The target was the D-alanyl carrier protein of Lactococcus lactis subsp. cremoris.

Target sequence: MKEQIFDIIETISGTDEFREDLDMDLFEEGILDSMRAIMLIVELEGAFDISLPPSEMDREDWNTANKIAARVQEKTDEN

Starting nanobody: QVQLQESGGGLVQPGGSLRLSCAASGSIGFIFAMGWYRQVPGKERELVATIRNSGRTEFADSARGRFTISRGNAKNTVYLQMNNLKPEDTAVYYCWSKYLRLGLRETWGQGTQVTVSS

The two are predicted to dock like this:
């Protein structure tokens, strides 16, 4: 699951540099912006058949690859 | 979805070179990786080379040092330069892509024949 999530992040962002530090802030480093974050959410929802509604997401809880993976795993486990 | 079209196959003598091209159409901005696999009749399709959108490449041992892979300027085309070709390189070469559309998906081209024979 983590490797698939990271491949999706790489595809949306166009870079694999976040793999050097899975706790780097993806927005501060310019790897994600608001548009790419929306695209990422849509793709993760479709890939894992989960719901990631914006009202349940604090943006600071989503700003690293590890946090994104943890949230997707959590939502997948609720299914 | 992404659709793939190969070109550049053909007949070549041992030691010769060929350049394969593959053009992707459809959701171009969401390609994770492109590359080539090859298949000899009666055997499973095997990796030759891939290149990620990030630029990272992978080669089969049999191709390393003889083949190079690159992307076109628009990132929707991939090229395989095959040098020092050997009879054992004879196969159908399939363009392959992994792309993102509500999850990671794979697609294949129709294949192009490469024949290395004297």

All structures and outcomes described here are computed predictions, and none comes from an assay.

The first round introduced I28T and S54P (numbered sequentially along the chain), and the pair was predicted to stabilize binding. Binder position 28, in CDR1, made no lasting contact before or after. In CDR2, Pro54 gave up the serine's hydrogen bond to target Glu10 but still lay against Glu10, Thr15 and Asp16, while binder Arg52 gained a salt bridge to Asp16. Proline may have stiffened the loop usefully, though its share was not isolated. This variant became the reference.

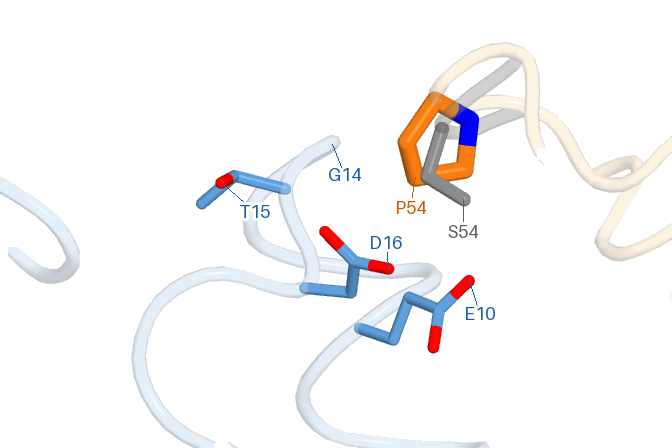
S54P beside target Glu10, Gly14, Thr15 and Asp16, with the old side chain gray, the new one orange and target residues blue. In every panel, a dashed line is a polar contact in that particular model; some don't hold up in repeat predictions, and the text doesn't count them.

With F32I and G103S, predicted binding went down sharply, and no reliable complex emerged. In the reference, CDR1's Phe32 lay across target Asp7, Glu10 and Thr11, and the backbone of Gly103, in CDR3, hydrogen-bonded to target Glu43. Isoleucine lacks the flat ring and serine restricts the backbone more than glycine, so either could have been responsible.

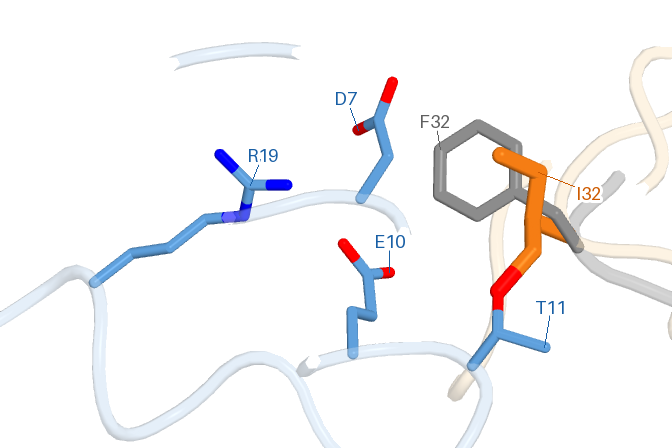
F32I near target Asp7, Glu10, Thr11 and Arg19.

In the presence of R52Y and L104Y, modelled binding appeared greatly diminished, with no dependable placement on the target. Binder Arg52 had formed salt bridges with target Glu10 and Asp16, which a neutral tyrosine cannot do. CDR3's Leu104 had rested on target Asp7 and Ile8, where a larger ring may have fitted poorly.

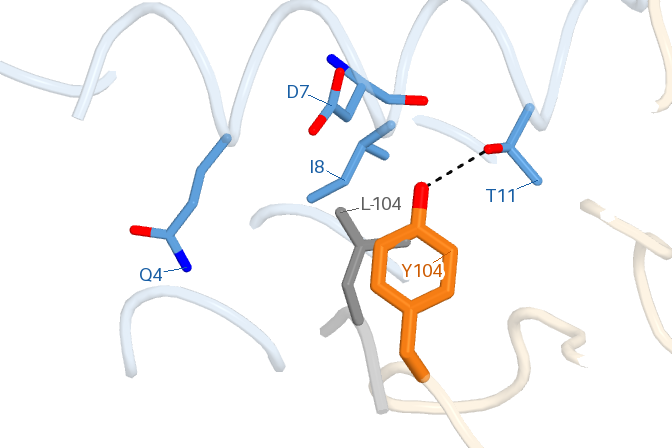
L104Y near target Gln4, Asp7, Ile8 and Thr11.

Under I31V and G103E, predicted affinity moved steeply downward, and the binding mode became uncertain. Binder Ile31 had only grazed target Thr11, so trimming it looked the milder mutation. I would suspect Glu103, which put a negative charge where the binder's backbone had met target Glu43.

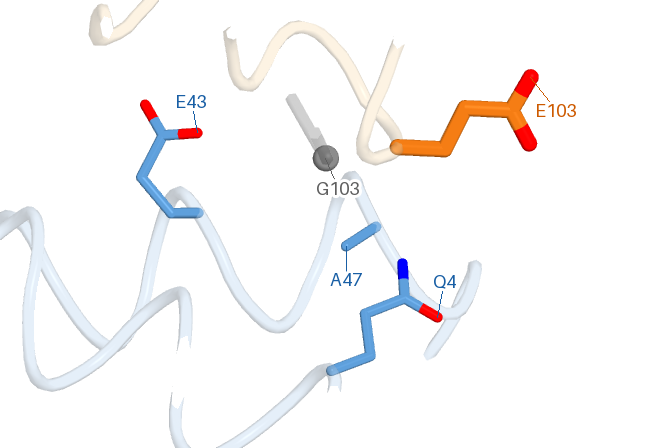
G103E near target Gln4, Glu43 and Ala47.

The L100Y and L102R variant's computed grip was far looser than the reference's, and its orientation was unresolved. CDR3's Leu100 had nestled among target Ile8, Thr11, Ile12 and Glu43, a largely nonpolar spot that may not accommodate tyrosine. Binder Leu102 had leaned on target Gly46 and hydrogen-bonded to Glu43 through its backbone.

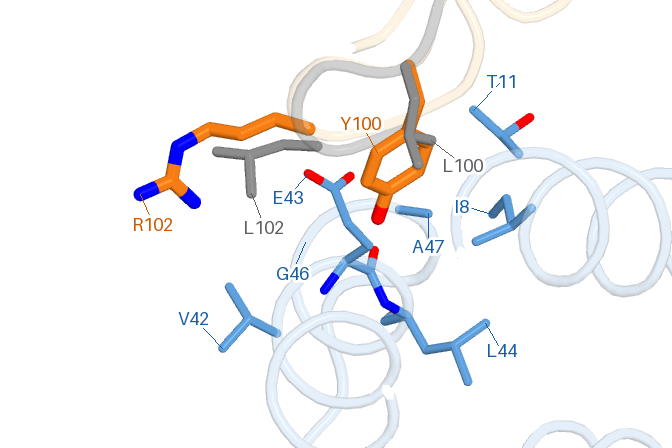
L100Y and L102R laid onto the reference pose, near target Ile8, Thr11, Glu43 and Gly46.

According to the model, P54S with R56S appeared to compromise binding. Binder Ser54 regained its hydrogen bond to target Glu10, but Ser56 offered Asp16 only a hydrogen bond where Arg56 had supplied packing and a salt bridge. Losing that charge, the proline's rigidity, or both probably outweighed the new polar contacts.

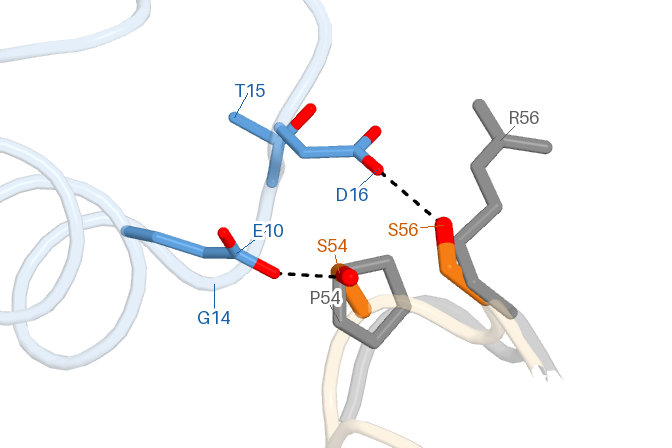
P54S and R56S beside target Glu10, Thr15 and Asp16.

The predicted verdict on F32G with L102R was strongly destabilizing. Without the ring, binder position 32 merely brushed target Thr11. Arg102 still touched target Gly46, but the backbone hydrogen bonds from binder positions 102 and 103 to Glu43 disappeared, as did Leu104's packing on target Ile8. CDR1 and CDR3 had apparently loosened together.

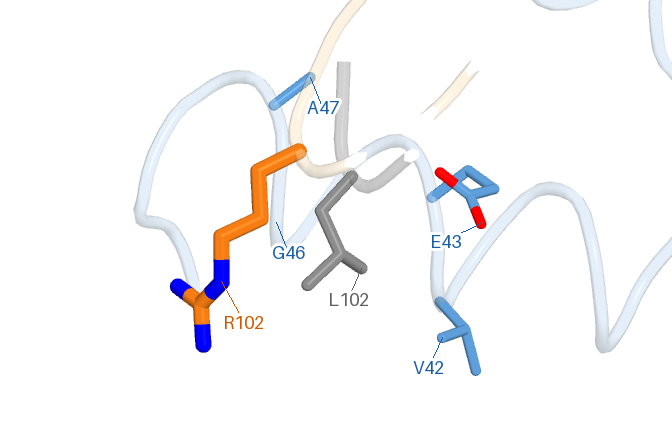
L102R near target Val42, Glu43, Gly46 and Ala47.

For P54S with L102Y, computed binding went down. Binder Tyr102 kept the backbone hydrogen bond and packed against target Glu43 as well as Gly46, but neighbouring Gly103 lost its own bond to Glu43. Binder Ser54 again traded in a hydrogen bond to target Glu10, this time without packing on it, and Arg52 lost its salt bridge to Asp16. Both reversions to serine had now fared worse, consistent with a benefit from proline, though each carried a second mutation.

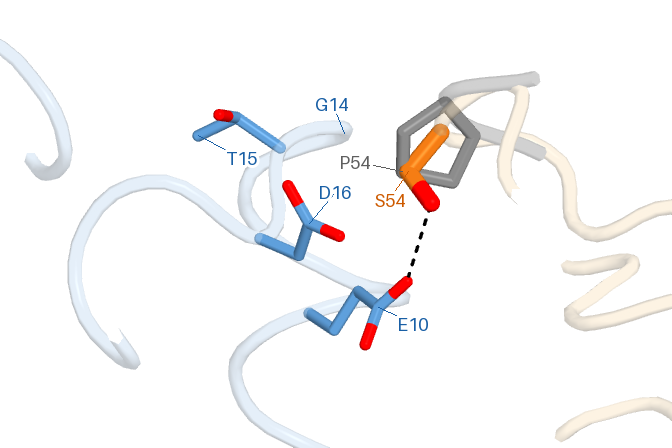
P54S beside target Glu10, Gly14, Thr15 and Asp16.

With R52L and L100F present, predicted binding appeared severely diminished, and the model could not settle on a complex. Leucine at binder position 52 removed the charge that had paired with target Glu10 and Asp16. Phe100 was a second aromatic tried against target Ile8 and Ile12, and may have been too bulky even without a hydroxyl.

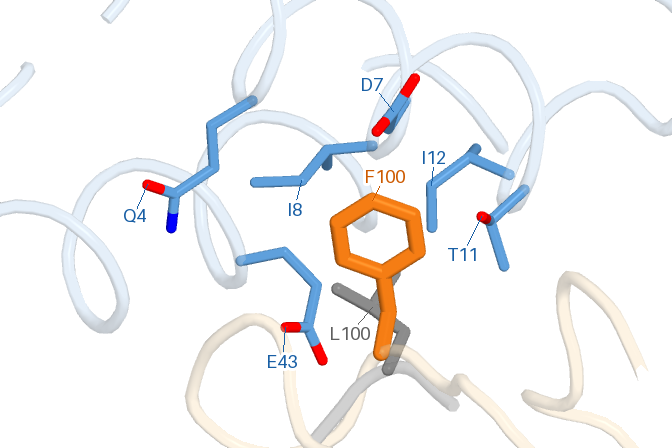
L100F laid onto the reference pose, near target Ile8, Thr11, Ile12 and Glu43.

Under L102V and G103S, expected affinity moved far downward, leaving no trustworthy pose. Both binder positions had held target Glu43 through the main chain. Such bonds depend on loop shape, which a β-branched valine and the loss of glycine could each have disturbed.

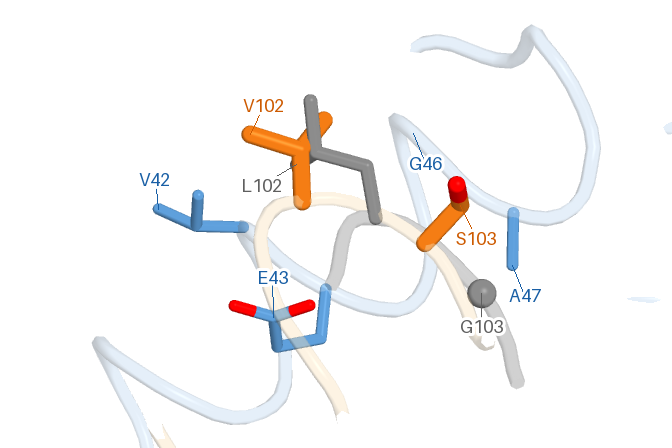
L102V and G103S near target Val42, Glu43, Gly46 and Ala47.

The R52D and L102F variant was predicted to hold the target much more loosely, in no well-defined position. Binder Asp52 would have relieved the arginine's proximity to target Arg19, but it also faced the like charges of Glu10 and Asp16. That reversal seemed a likelier culprit than Phe102, since tyrosine there had still allowed a complex.

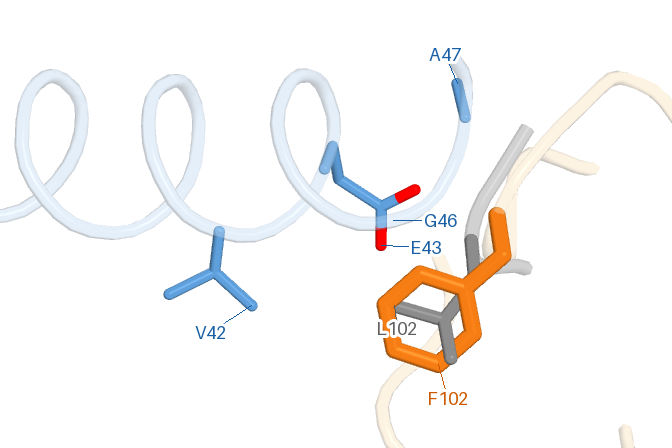
L102F near target Val42, Glu43, Gly46 and Ala47.

In the calculations, G29D with T57E appeared to boost binding. Neither binder position 29 in CDR1 nor 57 in CDR2 touched the target consistently, before or after, so the contacts did not explain the gain. This variant, retaining Thr28 and Pro54, became the new reference.

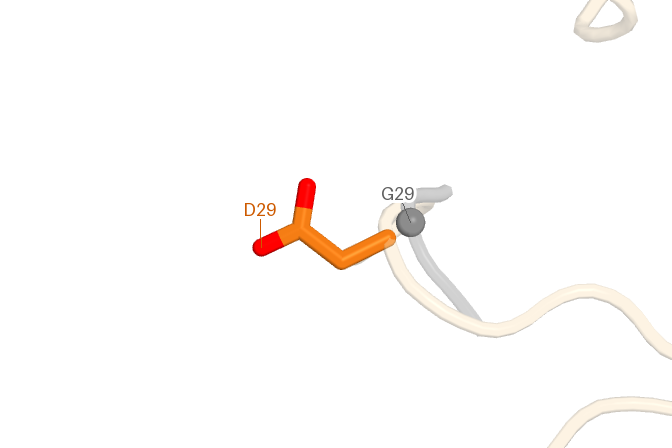
G29D, with no target residue close enough to be drawn.

F32Y with G103Y was predicted to be heavily destabilizing and gave no credible complex. Binder Tyr32 preserved the ring but added a hydroxyl near target Asp7, Glu10 and Thr11. Tyr103 was the more drastic mutation, putting a large side chain where glycine had approached target Glu43, so position 32 could not be judged separately.

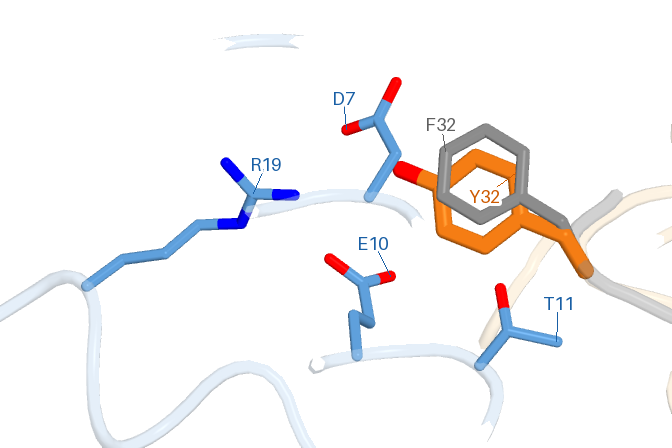
F32Y laid onto the reference pose, near target Asp7, Glu10, Thr11 and Arg19.

With L102V and G103F, modelled binding went down a long way, and the nanobody's placement was again unclear. Small, acidic and aromatic replacements for binder Gly103 had now all accompanied large losses. The simplest inference was that reaching target Glu43 required glycine's flexibility or its lack of a side chain.

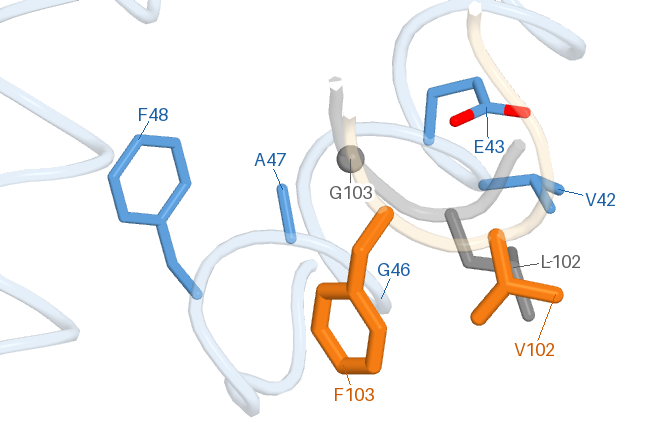
L102V and G103F laid onto the reference pose, near target Glu43, Gly46, Ala47 and Phe48.

In the presence of N53D and L102P, computed binding appeared much diminished, without a convincing pose. CDR2's Asn53 had only skimmed target Gly14, though aspartate brought negative charge toward an acidic region. Proline at binder position 102 lacks an amide hydrogen and constrains the backbone, either of which could have undone the bond to target Glu43.

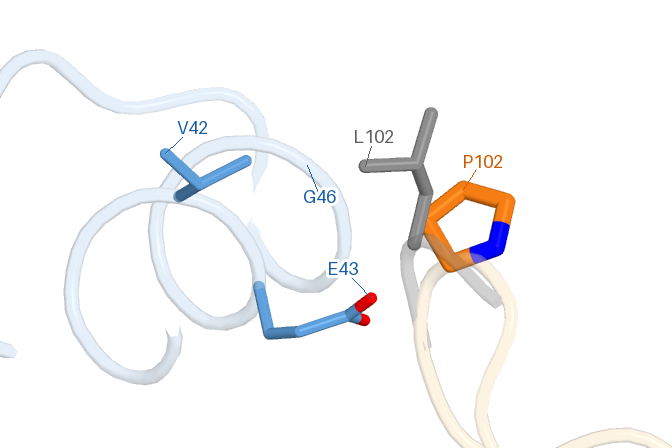
L102P laid onto the reference pose, near target Val42, Glu43 and Gly46.

Under R52K and L100Y, predicted affinity moved sharply downward, and no clear binding mode remained. Binder Lys52 kept the positive charge but may not have spanned target Glu10 and Asp16 as arginine's guanidinium group had. Tyr100 could equally have accounted for the loss by crowding target Ile8 and Ile12.

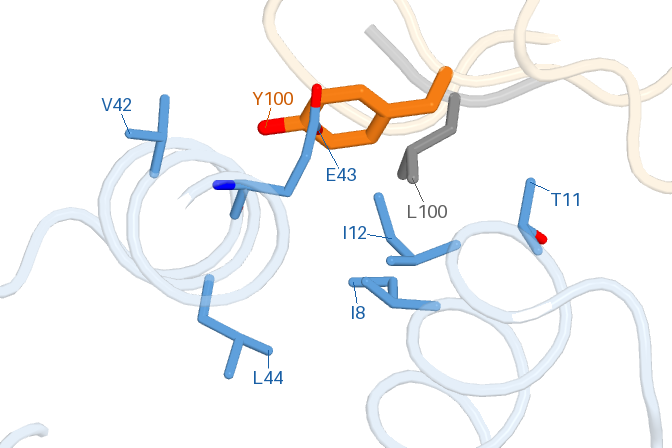
L100Y laid onto the reference pose, near target Ile8, Thr11, Ile12 and Glu43.

The best design was therefore the reference from round twelve, carrying I28T, G29D, S54P and T57E. It was predicted to bind far better than the starting nanobody, with moderate confidence in the modelled interface.

Final sequence: QVQLQESGGGLVQPGGSLRLSCAASGSTDFIFAMGWYRQVPGKERELVATIRNPGREEFADSARGRFTISRGNAKNTVYLQMNNLKPEDTAVYYCWSKYLRLGLRETWGQGTQVTVSS

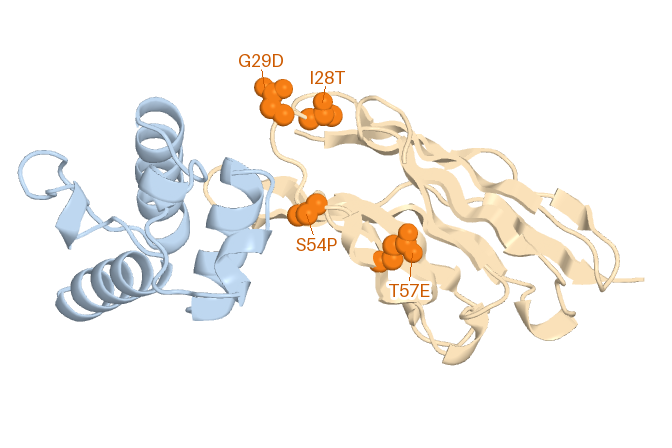
The final complex, with the target pale blue, the binder pale orange and side chains that differ from the start as orange spheres.

Taken together, the predictions favored a binder that covered the target's helical face with nonpolar side chains and met its acidic residues with arginines and backbone hydrogen bonds. Binder Phe30 lay on target Thr11, Ile12 and Met39, though it was never varied, and Phe32 supplied a flat ring over Asp7, Glu10 and Thr11. In CDR3, leucine was preferred at 100, against target Ile8 and Ile12, and at 104, against Asp7 and Ile8, while Leu102 and Gly103 presented their backbone to target Glu43. In CDR2, the favored arrangement was Arg52 bridging target Glu10 and Asp16, Arg56 pairing with Asp16, and a compact Pro54 between them.

The predictions argued against aromatics at binder positions 100 and 104, any side chain at 103, and replacing Phe32, Leu102 or either arginine. Because every round changed two residues, these preferences remained inferences about individual positions. The predicted gains came from rounds that left those anchors intact and changed the loop residues around them.